The target is the uncharacterized protein YkvR from Bacillus subtilis.

Target sequence: MKTLRLNNVTLEMAAYQEESEPKRKIAFTLNVTSETYHDIAVLLYEKTFNVEVPERDLAFRGEMTNYSTSLTNLYEPGAVSEFYIEITEIDKNADS

Starting minibinder: SYLVHRFDQIMLSFANRVKGEPSEPYEEEYRRELREVLKGMSPEAAREALRVVRRMKRKRSLSSSDRILVEIAEDMVEEFLAQQ

Predicted complex (target, then binder):
């Protein structure tokens, strides 16, 4: 299980994939509970991130290009929902 | 509460799918989904939802479309609470 940092917030990924072409992209899942859900939602609402995956020696500035959640209901304490997220590197080589 | 999580999920989903300014039908569907969740909330849950919406609203990098959507959500929760 890999550690992820988004804008200095440390998260534990339940699943992880990466691509380098055509652009650097990561796809991952987070397990969220009723206790962590809205903190995660507020974080993701920023939509762009400094992304670090230390286990992969990976760091880049990215934007969220896909987002979905499982249909799992959070009716009860301890229930877990699964967030699926894709973050694609922002092409910032633009002209200064 | 669970309904606050549903409310946050709707906000995040619509913000991530919007491209450019939200169209009128897009805003109507957004309001419809939010209203459905708000109807089931206690005043306490609605106050929790408002706190979260205001945290989202304070993000420095909100696009104009994100701001429109977060402001709609804020207005709806405030109106709901005023009727309680």
């Amino acid at each position: 299980m890999k550690t992820l940092r988004l804008n200095n917030v440390t998260l534990e990924m339940a699943a992880y994939q990466e691509e380098s072409e055509p652009k650097r992209k990561i796809a991952f899942t987070l397990n969220v509970t009723s206790e962590t859900y809205h903190d995660i939602a507020v974080l993701l609402y920023e939509k762009t991130f400094n992304v670090e995956v230390p286990e992969r020696d990976l760091a880049f500035r990215g934007e969220m290009t896909n987002y979905s959640t499982s249909l799992t209901n959070l009716y009860e304490p301890g229930a877990v929902s699964e967030f699926y997220i894709e973050i694609t590197e922002i092409d910032k080589n633009a002209d200064s | 509460s669970y309904l606050v999580h549903r409310f946050d999920q709707i906000m995040l989903s619509f913000a991530n799918r919007v491209k450019g300014e939200p169209s009128e039908p897009y805003e109507e569907e957004y309001r419809r989904e939010l209203r459905e969740v708000l109807k089931g909330m206690s005043p306490e849950a609605a106050r929790e939802a408002l706190r979260v919406v205001r945290r989202m609203k304070r993000k420095r990098s909100l696009s104009s479309s994100d701001r429109i959507l977060v402001e709609i959500a804020e207005d709806m929760v405030e109106e709901f609470l005023a009727q309680q």

However plausible, the structures and binding effects described here are computed predictions, not measurements.

## Design 1

Gln9→Asn + Asn16→Val alters helix 1 of the starting binder, whose placement is too uncertain to assign contacts. Once these mutations are introduced, the predicted interaction strengthens greatly. Asn9 hydrogen-bonds to target Tyr67 and, through the backbone, Tyr37, while Val16 rests on the target's Met64–Asn66 strand. Either or both may anchor the helix. This design becomes the reference, on which further mutations are made.

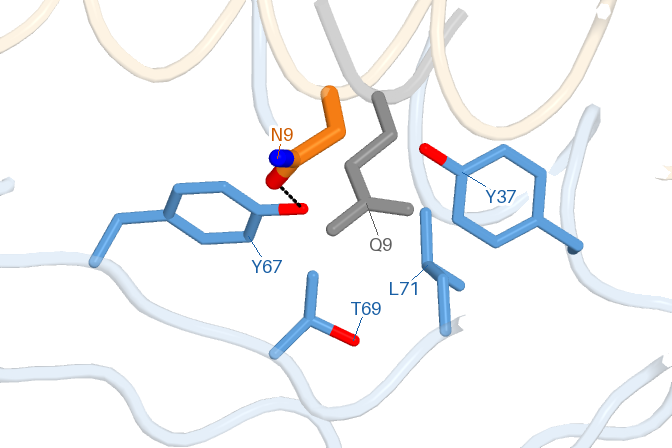
Gln9→Asn beside target Tyr37, Tyr67, Thr69 and Leu71, with the old side chain gray, the new orange and target residues blue. The close-ups each come from a single predicted structure, whose polar contacts are dashed; the text follows the consensus of the predictions, so the two can differ.

## Design 2

Ser63→Asp + Gln84→Asn changes loop residues with no lasting target contact. This binder is expected to bind about as avidly as the reference, which stands. Asp63 only grazes target Lys47 and Asn84 stays free, so both are probably too peripheral to matter.

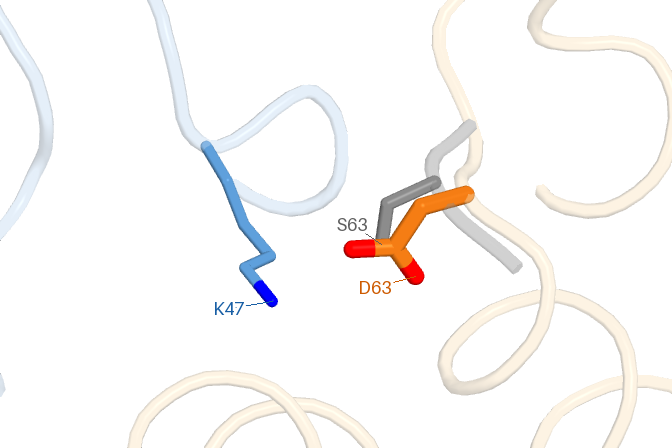
Ser63→Asp beside target Lys47.

## Design 3

Consider Tyr2→Ile + Asp66→Ile. Tyr2 lies against target Tyr75; Asp66, in helix 4, forms a salt bridge with target Lys47. Predicted affinity is essentially neither raised nor lowered, and the reference stays. Ile2 still meets Tyr75, and Ile66 touches target Tyr45 and Lys47. The salt bridge seems dispensable, or new packing offsets its loss.

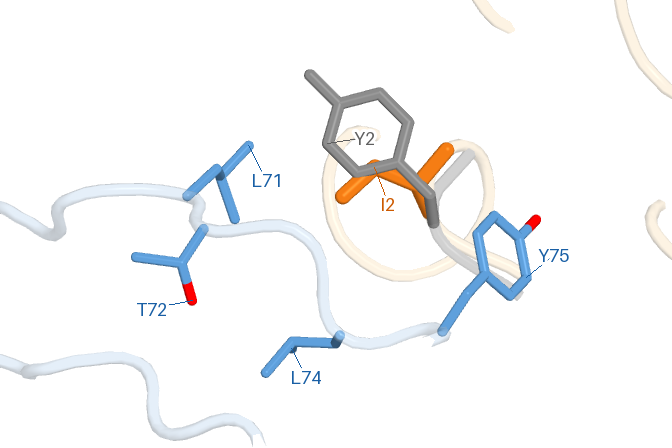
Tyr2→Ile beside target Leu74 and Tyr75.

## Design 4

His5→Leu + Ala15→Tyr changes helix 1, where His5 touches target Ser34, Tyr37, Leu71 and Leu74, and Ala15 touches target Tyr45. Afterward, the binder is predicted to hold on far more loosely than the reference, and both mutations are dropped. Leu5 keeps Tyr37 and Leu74. Tyr15 meets target Tyr45 and Lys47, but binder Leu12 loses target Ala41, suggesting that the large ring displaces the helix.

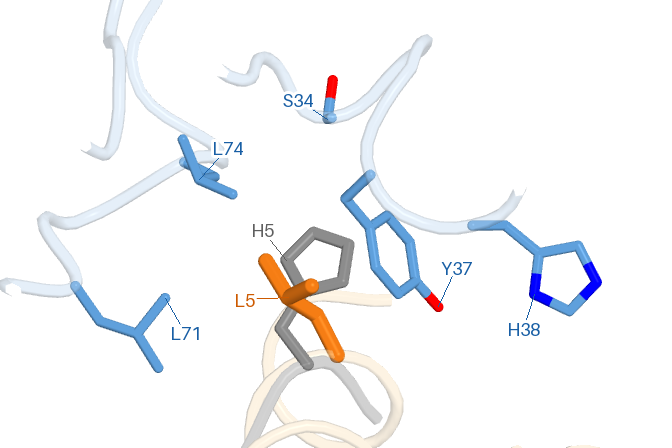
His5→Leu beside target Ser34, Tyr37, Leu71 and Leu74.

## Design 5

Asn9→Tyr + Val52→Tyr replaces the hydrogen-bond partner of target Tyr37 and Tyr67, and a helix 3 residue touching target His38. With these in place, the modelled interaction weakens sharply, and neither is kept. Tyr9 lies along target Tyr67–Thr69 without the Tyr37 bond. Tyr52 still touches His38, but binder Glu48 loses its hydrogen bond there. Either ring may be too bulky.

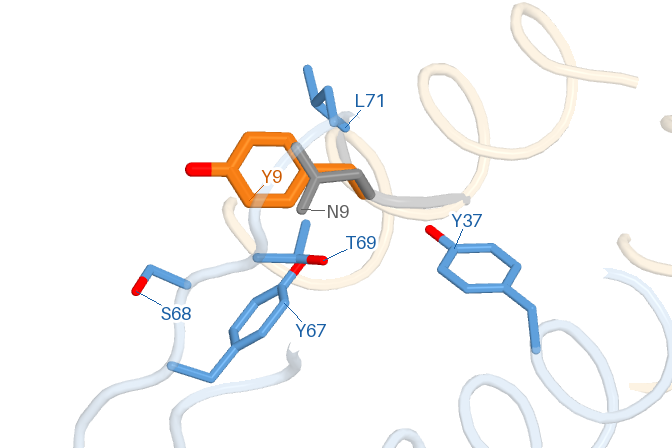
Asn9→Tyr beside target Tyr37, Tyr67, Ser68 and Thr69.

## Design 6

In Asp8→Leu + Arg60→Lys, the helix 1 aspartate touches target Tyr37 and hydrogen-bonds to His38, while the loop arginine has no stable partner. The mutated binder is expected to bind more avidly than the reference, and replaces it. Leu8 rests on Tyr37 and Lys60 remains free. A nonpolar side chain plausibly suits that aromatic surface better than a carboxylate, which is costly to bury, although neither mutation is tested alone.

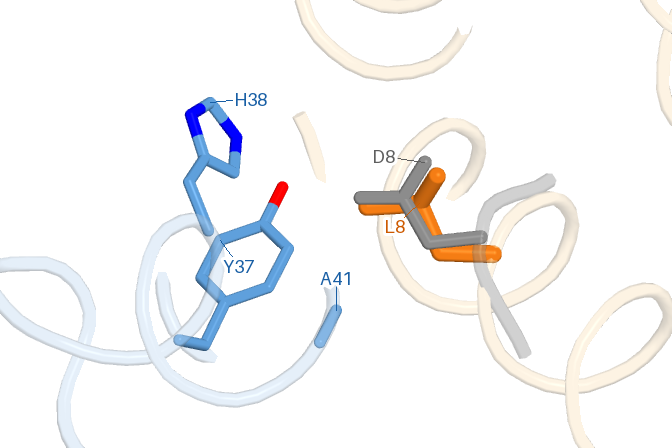
Asp8→Leu beside target Tyr37, His38 and Ala41.

## Design 7

Consider Ala15→Leu + Asp66→Gly + Val70→Ala + Gln84→Asn. The first three residues touch target Tyr45, Asp66 also pairs with target Lys47, and Gln84 is free. Relative to the reference, predicted affinity is raised, and all four mutations carry forward.

Leu15 contacts Tyr45 and Lys47, and binder Met11 now reaches Tyr45. The salt bridge disappears, but Gly66 and Ala70 retain backbone hydrogen bonds to Tyr45. Smaller residues on helix 4 may accommodate this tyrosine more snugly, though the gain belongs to the set.

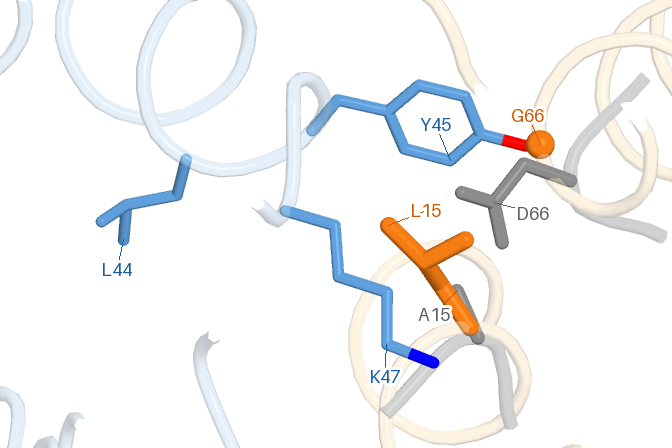
Ala15→Leu + Asp66→Gly beside target Leu44, Tyr45 and Lys47.

## Design 8

Arg6→Glu + Leu15→Val reverses a helix 1 charge outside the interface and shortens the residue against target Tyr45 and Lys47. After this change, the modelled binder holds on about as tightly as the reference, which is retained. Val15 keeps Tyr45 and a backbone bond to Lys47, so leucine's additional packing apparently adds little.

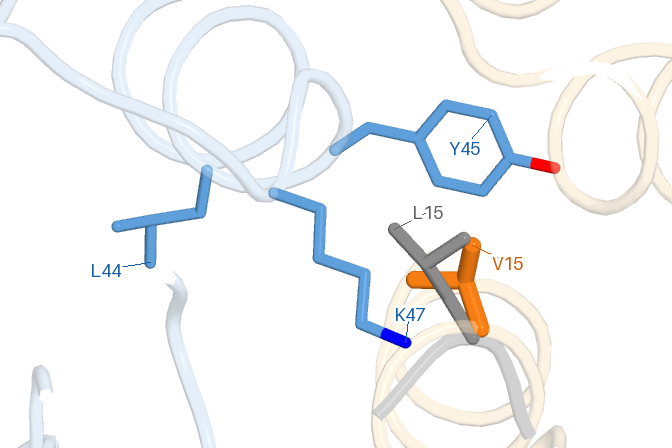
Leu15→Val beside target Leu44, Tyr45 and Lys47.

## Design 9

Leu12→Phe + Leu15→Asp + Met56→Trp + Lys59→Arg changes residues facing the target's helix. Leu12 contacts target Ala41, Leu44, Tyr45 and Tyr67; Leu15 meets Tyr45 and Lys47; Met56 covers Ala41, Val42 and Tyr45; and Lys59 pairs with Glu46. Once the mutations are introduced, the predicted interaction weakens greatly, and they are discarded. The binder can no longer be placed reliably. Overfilling the nonpolar center, or adding a charge beside it, could be responsible.

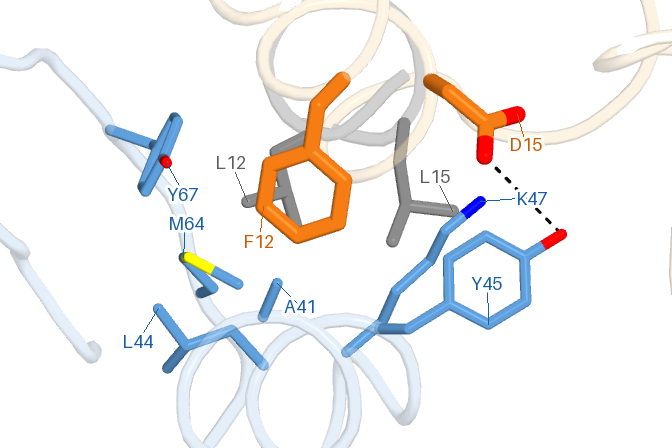
Leu12→Phe + Leu15→Asp beside target Ala41, Leu44, Tyr45, Lys47 and Tyr67.

## Design 10

His5→Gln + Leu15→Ala replaces a histidine on target Tyr37 and the leucine on target Tyr45 and Lys47. This binder is predicted to bind about as avidly as the reference and is not adopted. Gln5 touches Tyr37 and bonds to the backbone of target Thr72. Ala15 still reaches Tyr45, again suggesting that leucine's length is unnecessary.

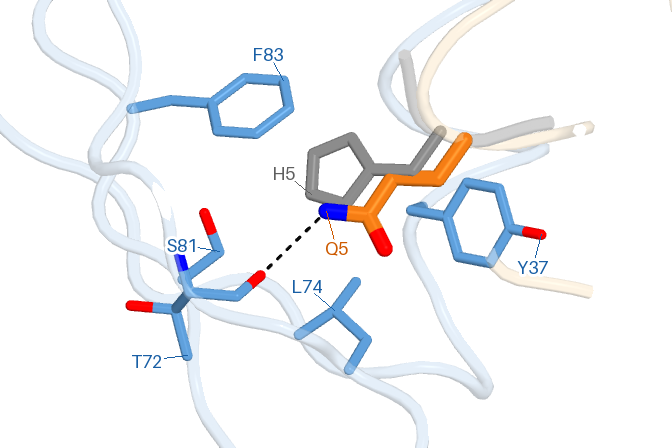
His5→Gln beside target Tyr37, Thr72 and Leu74.

## Design 11

Consider His5→Leu + Val52→Glu, at residues touching target Tyr37 and His38, respectively. Computed affinity is about level with the reference, which remains. Leu5 contacts target Tyr37 and Phe83, and Glu52 stays on His38 despite the like charge of nearby target Asp39. Tolerance of Leu5 here points toward Tyr15 as the liability in design 4, although the surrounding sequence differs.

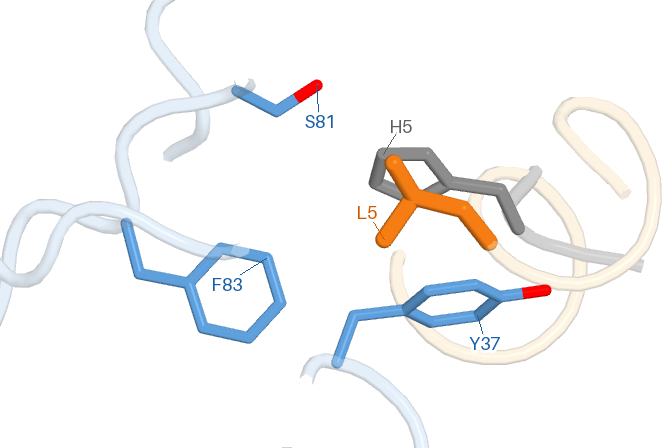
His5→Leu beside target Tyr37, Ser81 and Phe83.

## Design 12

The mutations are Met11→Phe + Ser13→Phe + Leu15→Gln + Ser61→Asn. Met11 and Leu15 touch target Tyr45, Ser13 brushes target Tyr67, and Ser61 hydrogen-bonds to target Glu46. Afterward, the binder is predicted to hold on much more loosely than the reference, so none is kept. These partners persist, but binder His5 leaves target Tyr37 and Gln15 loses target Lys47. Added bulk or polarity may shift helix 1; the contacts single out no cause.

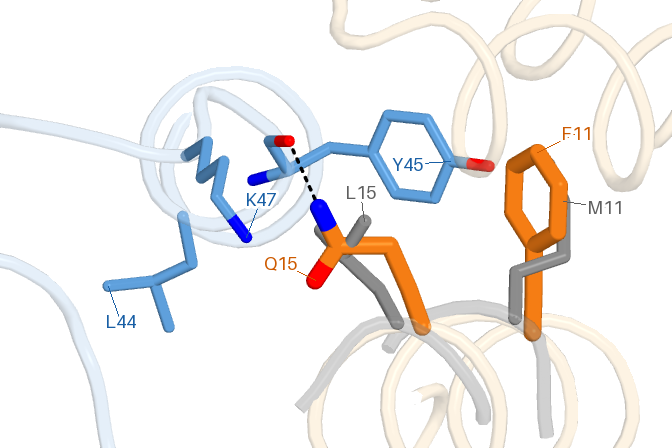
Leu15→Gln + Met11→Phe beside target Leu44, Tyr45 and Lys47.

## Design 13

In Ser13→Gln + Leu15→Ile + Gly66→Thr + Val77→Ile, Ser13 skims target Tyr67, Leu15 and Gly66 engage target Tyr45, and Val77 lies outside the interface. Once these mutations are made, the computed interaction weakens markedly, and the reference stands. Gln13 rests on Tyr67 and Ile15 on Tyr45, but Thr66 loses the backbone bond, and binder Leu12 and Met56 leave target Ala41. Branching at position 66 may disturb the fit, though the other mutations could contribute.

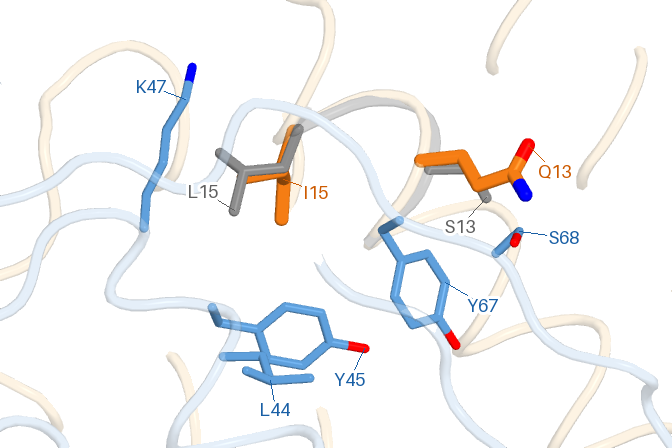
Leu15→Ile + Ser13→Gln beside target Tyr45, Lys47 and Tyr67.

## Design 14

Glu48→Gly + Ala70→Val removes a helix 3 side chain hydrogen-bonded to target His38 and enlarges one against target Tyr45. This binder is expected to bind less avidly than the reference and is set aside. Gly48 loses His38, while positions 66 and 70 lose their backbone bonds to Tyr45. The missing glutamate, crowding by valine, or both could explain the decline.

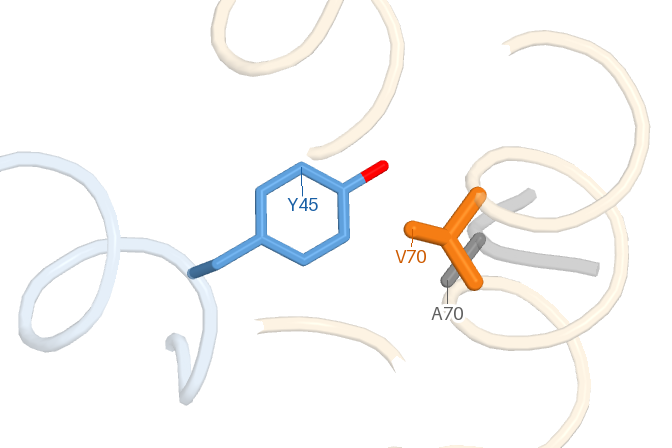
Ala70→Val beside target Tyr45.

## Design 15

Consider His5→Asn + Ser65→Ala. His5 lies on target Tyr37, and Ser65, in helix 4, has no regular partner. Predicted affinity is not appreciably raised or lowered, leaving the reference unchanged. Asn5 preserves the Tyr37 contacts and reaches target Leu74, while Ala65 stays free, so both positions appear permissive.

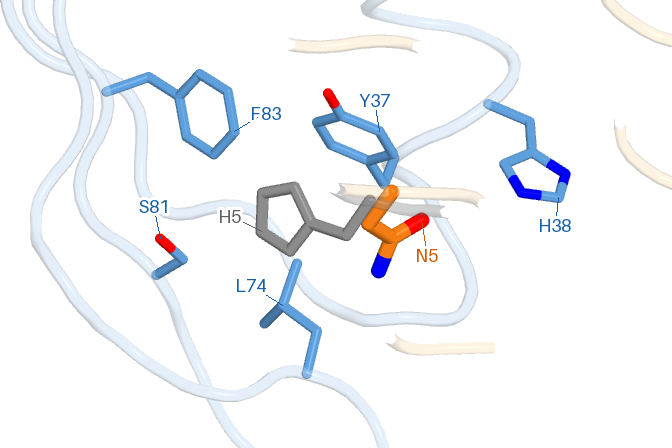
His5→Asn beside target Tyr37, His38 and Leu74.

## What the predictions favor

Design 7, which inherits the mutations of designs 1 and 6, is the best overall, with a confidently modelled interface and far stronger predicted binding than the start.

Its sequence: SYLVHRFLNIMLSFLVRVKGEPSEPYEEEYRRELREVLKGMSPEAAREALRVVRRMKRKKSLSSSGRILAEIAEDMVEEFLAQN

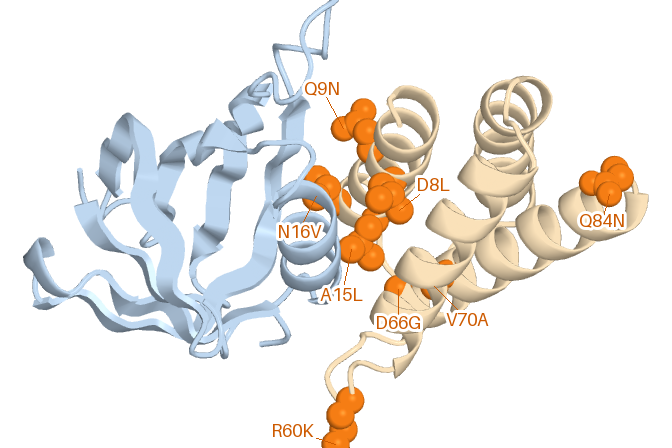
The final complex, with the target pale blue, the binder pale orange and side chains that differ from the start as orange spheres.

The predictions favor a nonpolar center, with binder Leu12 and Met56 covering the target helix around Ala41 and Tyr45. Binder Met11, Leu15, Leu62, Gly66 and Ala70 surround that tyrosine. Small residues appear preferable at 66 and 70, while position 15 accepts alanine, valine or leucine.

Along helix 1, the favored combination places leucine at 8 against target Tyr37, asparagine at 9 bonding to target Tyr67, and valine at 16 on the target strand. Position 5 accepts histidine, glutamine, asparagine or leucine. Polar contacts complete the interface: binder Glu48 with target His38, Arg55 with target Asp39, and Lys59 and Ser61 with target Glu46.

The predictions disfavor combinations that put large aromatic rings at binder positions 9, 12, 15 or 56, place aspartate or glutamine at 15, or sacrifice the backbone bonds to target Tyr45. Because the mutations come in groups, these cautions are firmer for the combinations than for any single residue.